Reshaping a nanobody interface on HPr kinase/phosphorylase

The site on Brevundimonas HPr kinase/phosphorylase posed a problem of mixed chemistry. Aromatic rings, leucines and prolines lay across strands and loops among arginines and exposed backbone groups, so a binder had to cover greasy surface while finding partners for the polar atoms it took away from water.

The target sequence was: MAAVHATVAARSAPFGWGGVALIGKPGCGKSDLLLRLLDAGWRLVADDYAEIFLSAGRLYAQAPPAVAGRMEVRGLGIVPRSPLPLARLVLAVTCDQGSPERLPEPERLSLSGGSLPLIRLSPLEASAPARVAAAFDRFRSGMD

The starting binder, a nanobody, was: EVQLVESGGGLVQAGGSLRLSCVASGITIGDDPHAWYRQPPGNERDWVATIVEERKFYADSVKGRFTVSRDNAKNTLYLQMNSLEPEDTATYYCWDHRLDIWGQGTLVTVSS

The two are predicted to dock like this:
Amino acid sequence: MAAVHATVAARSAPFGWGGVALIGKPGCGKSDLLLRLLDAGWRLVADDYAEIFLSAGRLYAQAPPAVAGRMEVRGLGIVPRSPLPLARLVLAVTCDQGSPERLPEPERLSLSGGSLPLIRLSPLEASAPARVAAAFDRFRSGMD
Amino acid sequence: EVQLVESGGGLVQAGGSLRLSCVASGITIGDDPHAWYRQPPGNERDWVATIVEERKFYADSVKGRFTVSRDNAKNTLYLQMNSLEPEDTATYYCWDHRLDIWGQGTLVTVSS
Repeated sequence: MAAVHATVAARSAPFGWGGVALIGKPGCGKSDLLLRLLDAGWRLVADDYAEIFLSAGRLYAQAPPAVAGRMEVRGLGIVPRSPLPLARLVLAVTCDQGSPERLPEPERLSLSGGSLPLIRLSPLEASAPARVAAAFDRFRSGMD
Repeated sequence: EVQLVESGGGLVQAGGSLRLSCVASGITIGDDPHAWYRQPPGNERDWVATIVEERKFYADSVKGRFTVSRDNAKNTLYLQMNSLEPEDTATYYCWDHRLDIWGQGTLVTVSS
């Protein structure tokens, strides 16, 4: 199972735990967005790298063992280590340095042999955690 | 009431084998994701193995020695542990993805 450069946070869903994969270049704000999601009650699955695999048409993510339960925050050091062992991915989010001007057309990301709904946002905008939550609510029930 | 109950732990000599069981009640294991973790004395929980449908994944430290499996007729998750080493000494826990619940654990002690 190969690691993918992605950060994964999870929230409760009818099937268990739904994950959001945050994807983008180093420095795009993924770790900052992760921290704000965790503060809003989301669970950590993986920071920076995730092992993502397809099973029965569903994508799942877990942390690579070497980094499981660890999240490094610049200026603060080590953060809470109560990770969720594994989540079923329901959404992918990529960094977009520009501001969204309207509701985008639906997109999908091909990943690890499967696909996910994809949204684009700037992780550093104040509304980014709320946008992730809204997208999560929209897509979590359609992933059966 | 939903419960996961681990059993099968005990004292074993290095090189020996044990099979751990995790019996679920109040929930059906089915094809849902489940995992084994272990907590060595004085340390944090470490991932051991994951099973999802027919897919099985293992930590590098146990690959080739441990096998995760399940028997849905018995609603039971198993961990077969072979070629045990003192470093495998830990409390072993099973985990259920749907409810994010853990069993109480079963202690495995491997003597040299």

Residues are numbered sequentially along each chain, not by an antibody scheme. All structures, and all judgments of whether binding rose, fell or held, were computed rather than measured.

At the outset, the binder's CDR2 lay against target Phe53, Ser55 and Tyr60, its CDR3 against target Trp17 and Leu86, and its framework against target Gln62, Pro65 and Pro85.

The first variant made the change Arg98→Leu in CDR3, where the arginine only grazed the target from Pro14 to Trp17. It was expected to reduce affinity sharply, and the starting design stayed. No reliable binding geometry emerged. Such light contacts did not explain the loss, though an exposed position may have needed a polar side chain.

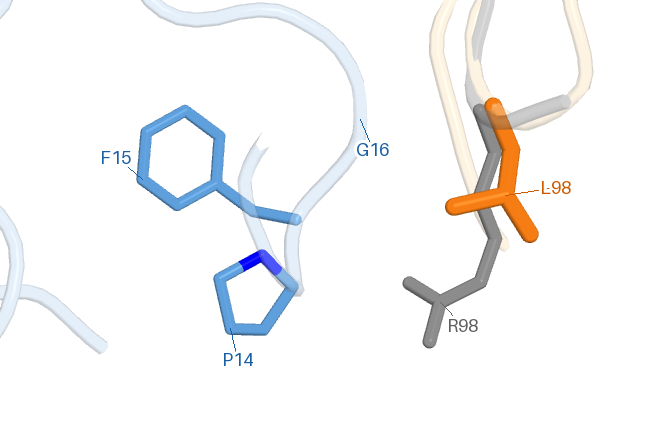
Binder Arg98→Leu near target Pro14, Phe15 and Gly16, with the old side chain gray, the new one orange and target residues blue. The close-ups each come from a single predicted structure, whose polar contacts are dashed; only those that persist from model to model count as bonds in the text.

Next came Pro33→Lys in CDR1, replacing a ring that rested on target Tyr60 and Leu86. This too was expected to reduce affinity greatly, and proline was kept. The binder could not be placed with confidence, plausibly because a long, charged side chain suited this compact hydrophobic contact poorly.

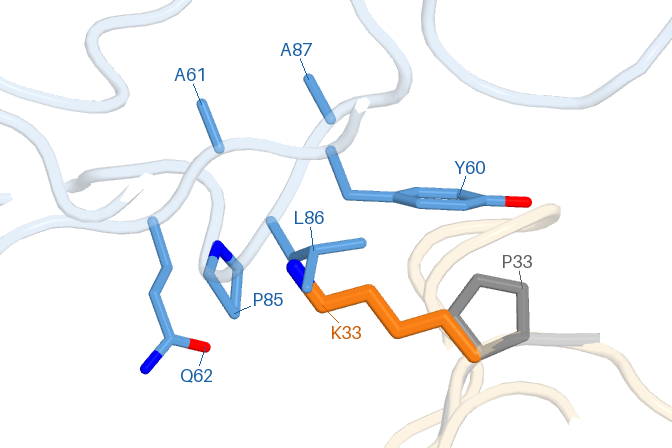
Binder Pro33→Lys, laid onto the earlier design's pose, near target Tyr60, Pro85 and Leu86.

In CDR2, Glu53→His replaced a residue that touched target Ser55 and Ala56, hydrogen-bonded to that serine and formed a salt bridge with target Arg58. The change was expected to enhance affinity, giving a new best design so far. Histidine gave up the salt bridge, kept the other contacts and reached target Tyr60. Packing against that ring may have been worth more than an exposed ion pair.

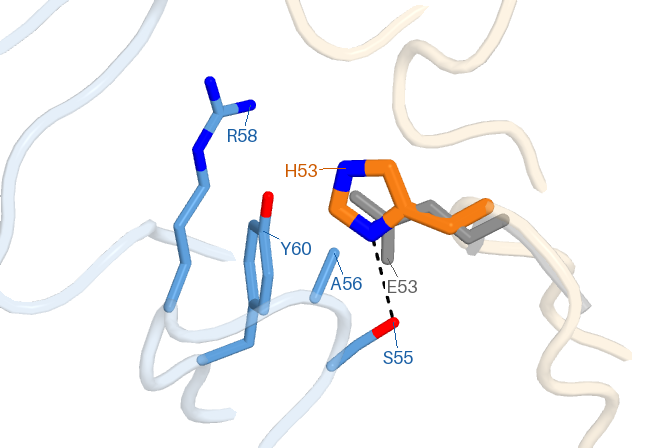
Binder Glu53→His among target Ser55, Ala56, Arg58 and Tyr60.

On that background, His97→Tyr altered a CDR3 residue that lay against target Gly16, Trp17 and Leu86 and hydrogen-bonded to the Trp17 backbone. It was also expected to enhance affinity and was carried forward. Tyrosine preserved those interactions, extended to target Ala87 and added a hydrogen bond from its own backbone to target Trp17. The larger ring probably filled the space more completely.

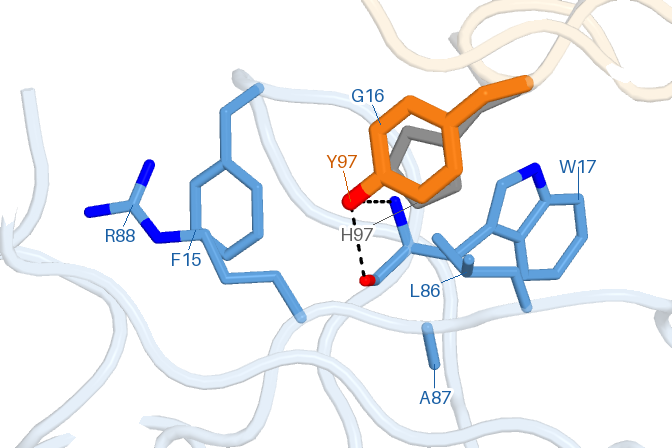
Binder His97→Tyr beside target Gly16, Trp17, Leu86 and Ala87.

Further along CDR3, Asp100→Leu replaced a side chain that met target Trp17 and Leu84 and formed a salt bridge with target Arg43. A large reduction in affinity was expected, so aspartate stayed. The variant had no convincing bound arrangement. Leucine might have suited the hydrophobic neighbours, but it presumably left the arginine without a partner.

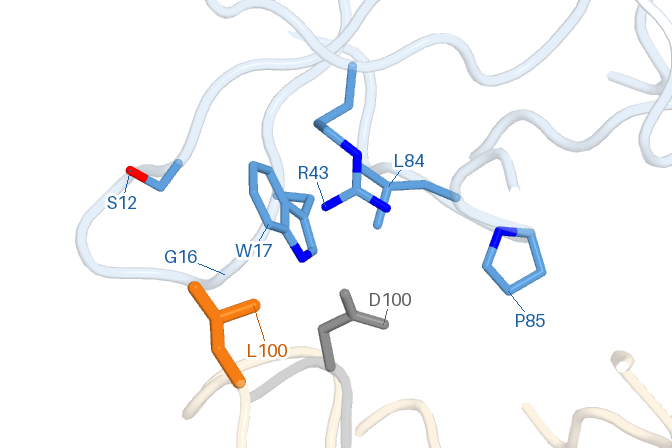
Binder Asp100→Leu near target Trp17, Arg43 and Leu84.

The next variant combined Asp32→Tyr in CDR1 with Phe57→Leu in CDR2. The aspartate had no persistent target contact, while the phenylalanine touched target Met1 and Phe53. Together the changes were expected to enhance affinity, and both entered the best design so far. Tyr32 found no steady partner either, Leu57 touched only target Phe53, and binder Arg98 lost a hydrogen bond to the backbone of target Pro14. These contacts did not account for the gain, and neither change could be credited alone.

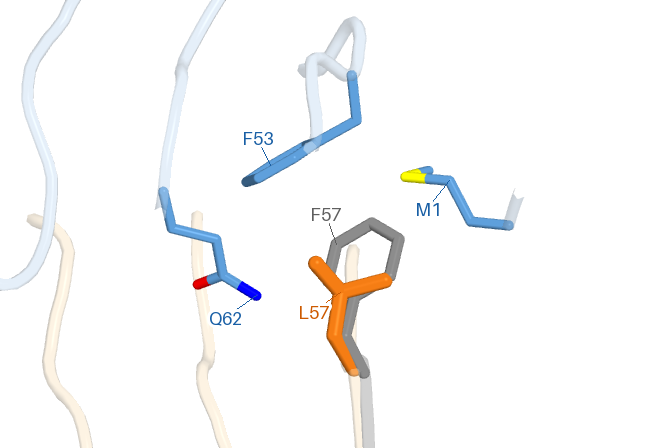
Binder Phe57→Leu beside target Met1, Phe53 and Gln62.

His53→Asp revisited CDR2, where the histidine by now hydrogen-bonded to target Ser55 and Arg58 and leaned on Ala56 and Tyr60. Affinity was expected to stay about the same, and histidine was retained. Aspartate kept only the bond to target Ser55. That argued against either Tyr60 packing or removal of negative charge as the whole reason for the earlier gain; perhaps both residues reached the serine more comfortably than the more flexible glutamate.

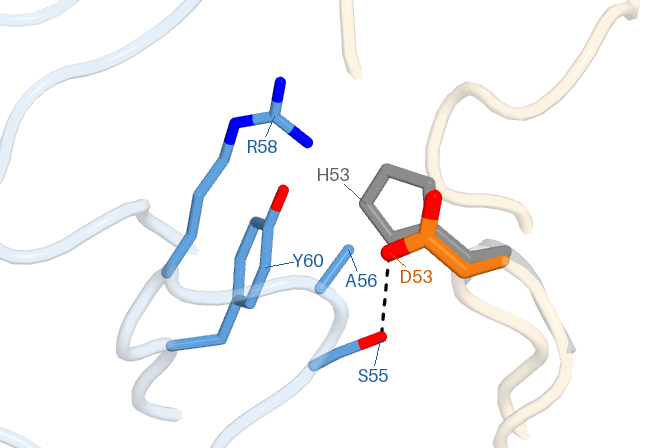
Binder His53→Asp among target Ser55, Ala56, Arg58 and Tyr60.

Tyr97→Leu was then paired with Leu99→Ile. The tyrosine had covered target Gly16, Trp17, Leu86 and Ala87, whereas Leu99 had no lasting contact. The pair was expected to reduce affinity and was set aside. Leu97 retained target Ala87 and a backbone hydrogen bond with Trp17 but lost the other packing. Ile99 merely brushed target Trp17, and binder Asp100 came away from target Leu84. Loss of the broad ring seemed the likelier cause, although it was not isolated.

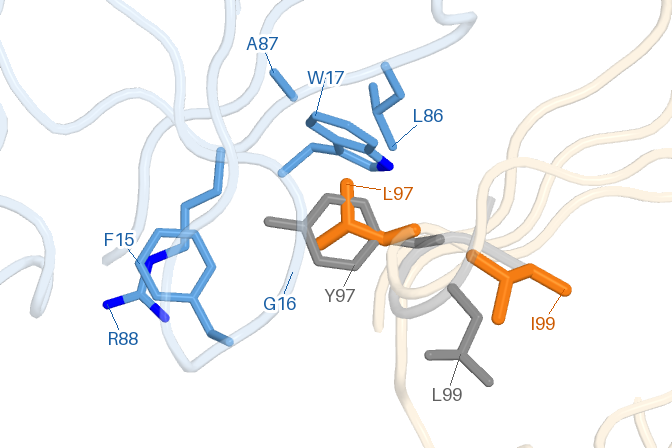
Binder Tyr97→Leu and Leu99→Ile near target Gly16, Trp17, Leu86 and Ala87.

Another variant joined Leu57→Val, at the contact with target Phe53, to Tyr97→Ala, at the ring spanning target Trp17 and Leu86. It was expected to reduce affinity, and neither change was kept. Valine touched target Met1 as well as Phe53, but alanine scarcely reached Trp17. The space vacated by the tyrosine was therefore the more probable source of the loss.

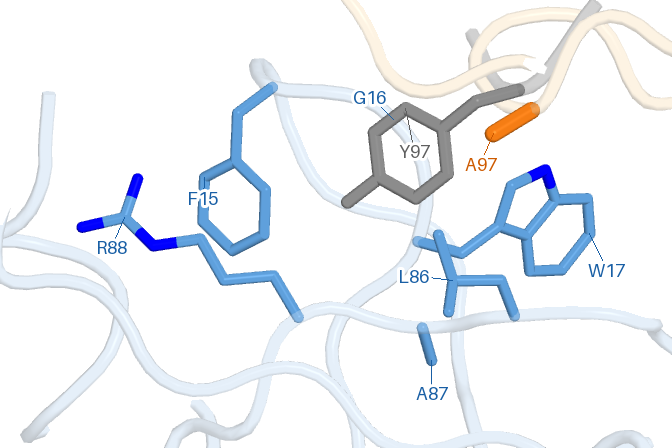
Binder Tyr97→Ala beside target Gly16, Trp17, Leu86 and Ala87.

Arg55→Glu and Asp100→Ser came together. Binder Arg55 had lain on target Phe53 and hydrogen-bonded to the backbone of target Leu54, while Asp100 engaged target Trp17, Leu84 and Arg43. The combination was expected to reduce affinity steeply and was dropped. Glu55 touched only target Ser55, and Ser100 only target Trp17. Each had lost a polar interaction, so either or both could have been responsible.

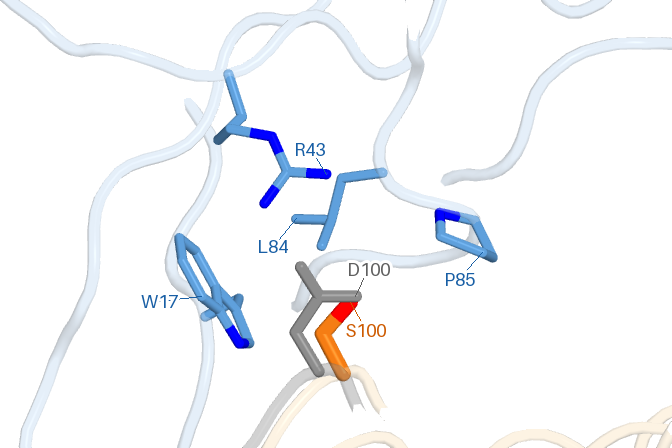
Binder Asp100→Ser near target Trp17, Arg43, Leu84 and Pro85.

Tyr97→Phe with Arg98→Lys altered both the ring that hydrogen-bonded to the target Trp17 backbone and the arginine that skimmed target Phe15 to Trp17. Expected affinity was essentially unchanged, and the best design so far stood. Phenylalanine lost that bond but kept all the packing and the hydrogen bond from its own backbone, while lysine made only glancing contacts. This suggested that the ring mattered more than the hydroxyl at 97, and that another long cation could serve at 98.

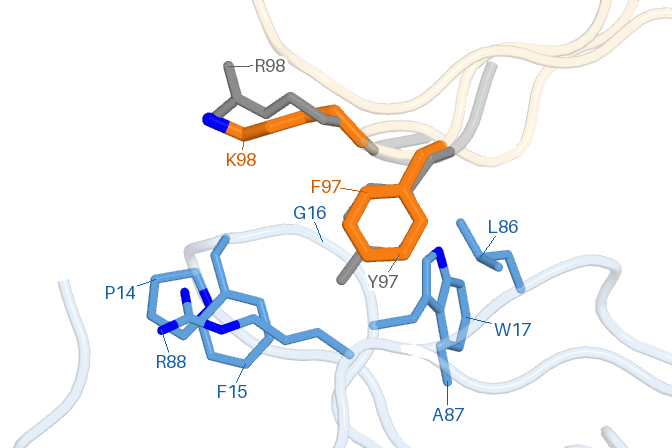
Binder Tyr97→Phe and Arg98→Lys near target Pro14 to Trp17, Leu86 and Ala87.

Pro33→Thr and Tyr97→Ile changed two residues that shared target Leu86, the proline also meeting target Tyr60 and the tyrosine Gly16, Trp17 and Ala87. They were expected to reduce affinity severely and were not adopted. No dependable complex was obtained. Two β-branched side chains probably substituted poorly for the rings around Leu86, though their effects could not be separated.

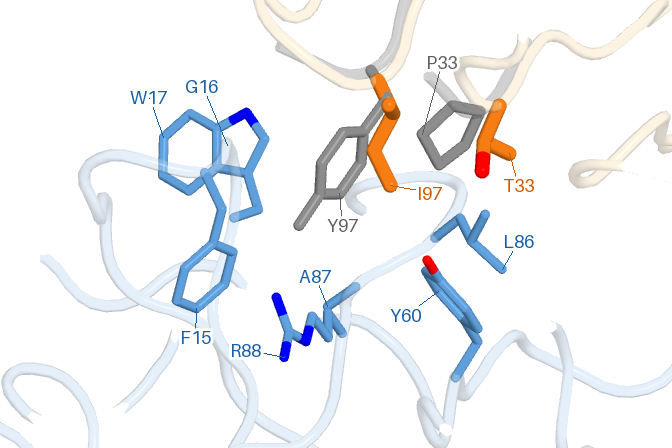
Binder Tyr97→Ile and Pro33→Thr near target Trp17, Tyr60, Leu86 and Ala87.

Arg98→Pro returned to the arginine at the fringe of target Phe15, Gly16 and Trp17. This change was expected to reduce affinity, so arginine remained. Proline still brushed target Gly16 and Trp17, and the contacts explained little. Taken with leucine and lysine, it hinted that a flexible, positively charged residue suited this position.

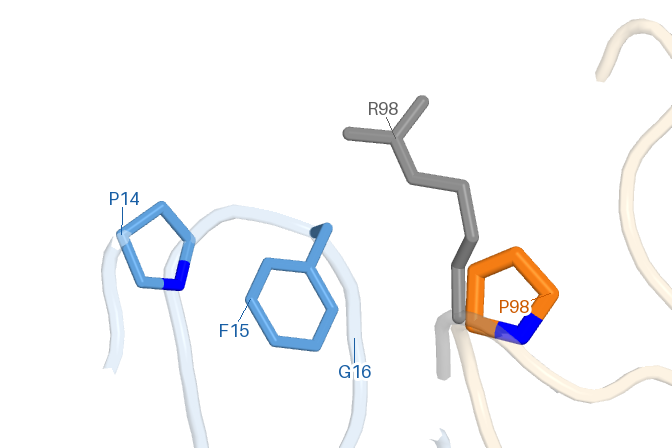
Binder Arg98→Pro beside target Pro14, Phe15 and Gly16.

Val52→Phe was tried with Tyr97→Asp. The valine had nestled against target Phe53, Ser55 and Tyr60, its backbone hydrogen-bonding to the serine, and the tyrosine had bridged target Trp17 and Leu86. Affinity was expected to fall a long way, and both changes were discarded. The binder's placement became uncertain. Crowding at 52, a charge against hydrophobic surface at 97, or both could have been to blame.

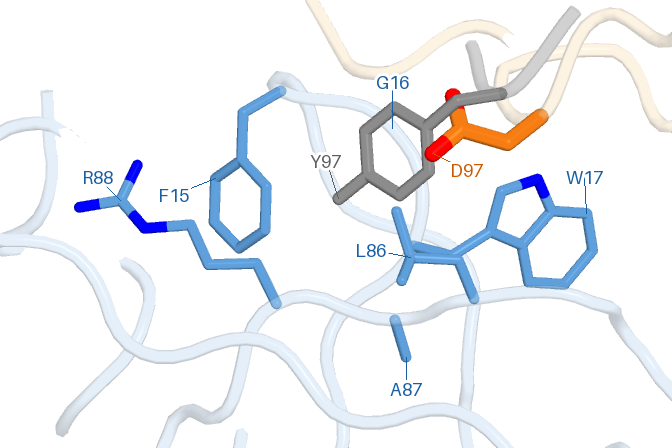
Binder Tyr97→Asp, laid onto the earlier design's pose, near target Trp17, Leu86 and Ala87.

Asp100→Glu added a methylene to the side chain that touched target Trp17 and Leu84 and paired with Arg43. It was expected to reduce affinity greatly, and aspartate was kept. Glutamate preserved the salt bridge and the Trp17 contact but lost Leu84. Farther off, binder Trp47 and Thr50 parted from target Gln62, and binder Trp95 from target Leu86, while binder His53 and Arg98 gained packing on target Ser55 and Gly16, respectively. Holding the salt bridge with a longer side chain apparently shifted the whole binder.

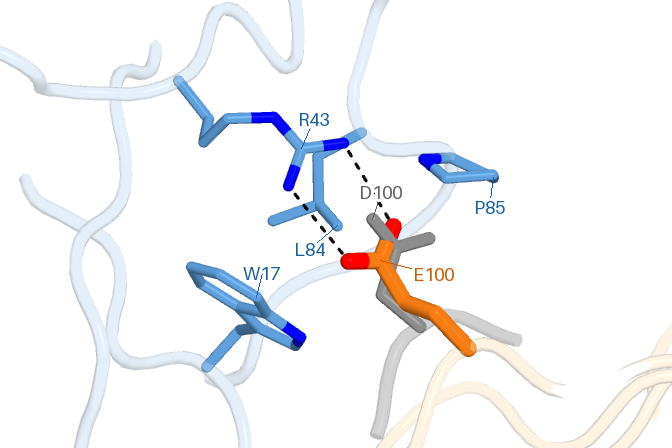
Binder Asp100→Glu near target Trp17, Arg43, Leu84 and Pro85.

The best design overall carried Asp32→Tyr, Glu53→His, Phe57→Leu and His97→Tyr. Together these were expected to enhance affinity greatly over the start, and the interface was predicted with confidence.

Its sequence was: EVQLVESGGGLVQAGGSLRLSCVASGITIGDYPHAWYRQPPGNERDWVATIVHERKLYADSVKGRFTVSRDNAKNTLYLQMNSLEPEDTATYYCWDYRLDIWGQGTLVTVSS

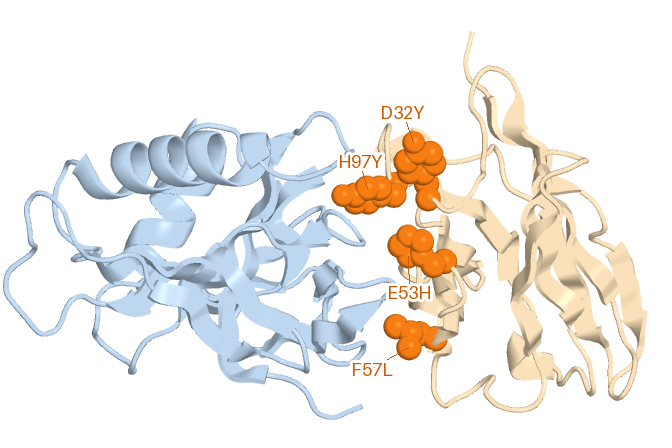
The whole final complex, with the target pale blue, the binder pale orange and the side chains that differ from the start as orange spheres.

The predictions favored a binder with an aromatic ring at 97, tyrosine or probably phenylalanine, spanning target Trp17, Leu86 and Ala87. They favored aspartate at 100 facing target Arg43, where length appeared to matter as well as charge. Binder position 98 did best with arginine or lysine despite its light contacts, and 53 with histidine or aspartate hydrogen-bonded to target Ser55. Binder Tyr32 and Leu57 were supported only as a pair.

Around these, the favored design kept Pro33 and Val52 against target Tyr60, and Arg55 on the backbone of target Leu54. Binder Tyr37, Trp95 and Trp102 covered target Pro85, and Trp47 and Thr50 held target Gln62, though none of these was varied. The predictions argued against lysine at 33, leucine or proline at 98, and a longer or uncharged residue at 100. On the evidence of paired changes alone, they also discouraged added bulk at 52, charge reversal at 55 and a non-aromatic side chain at 97.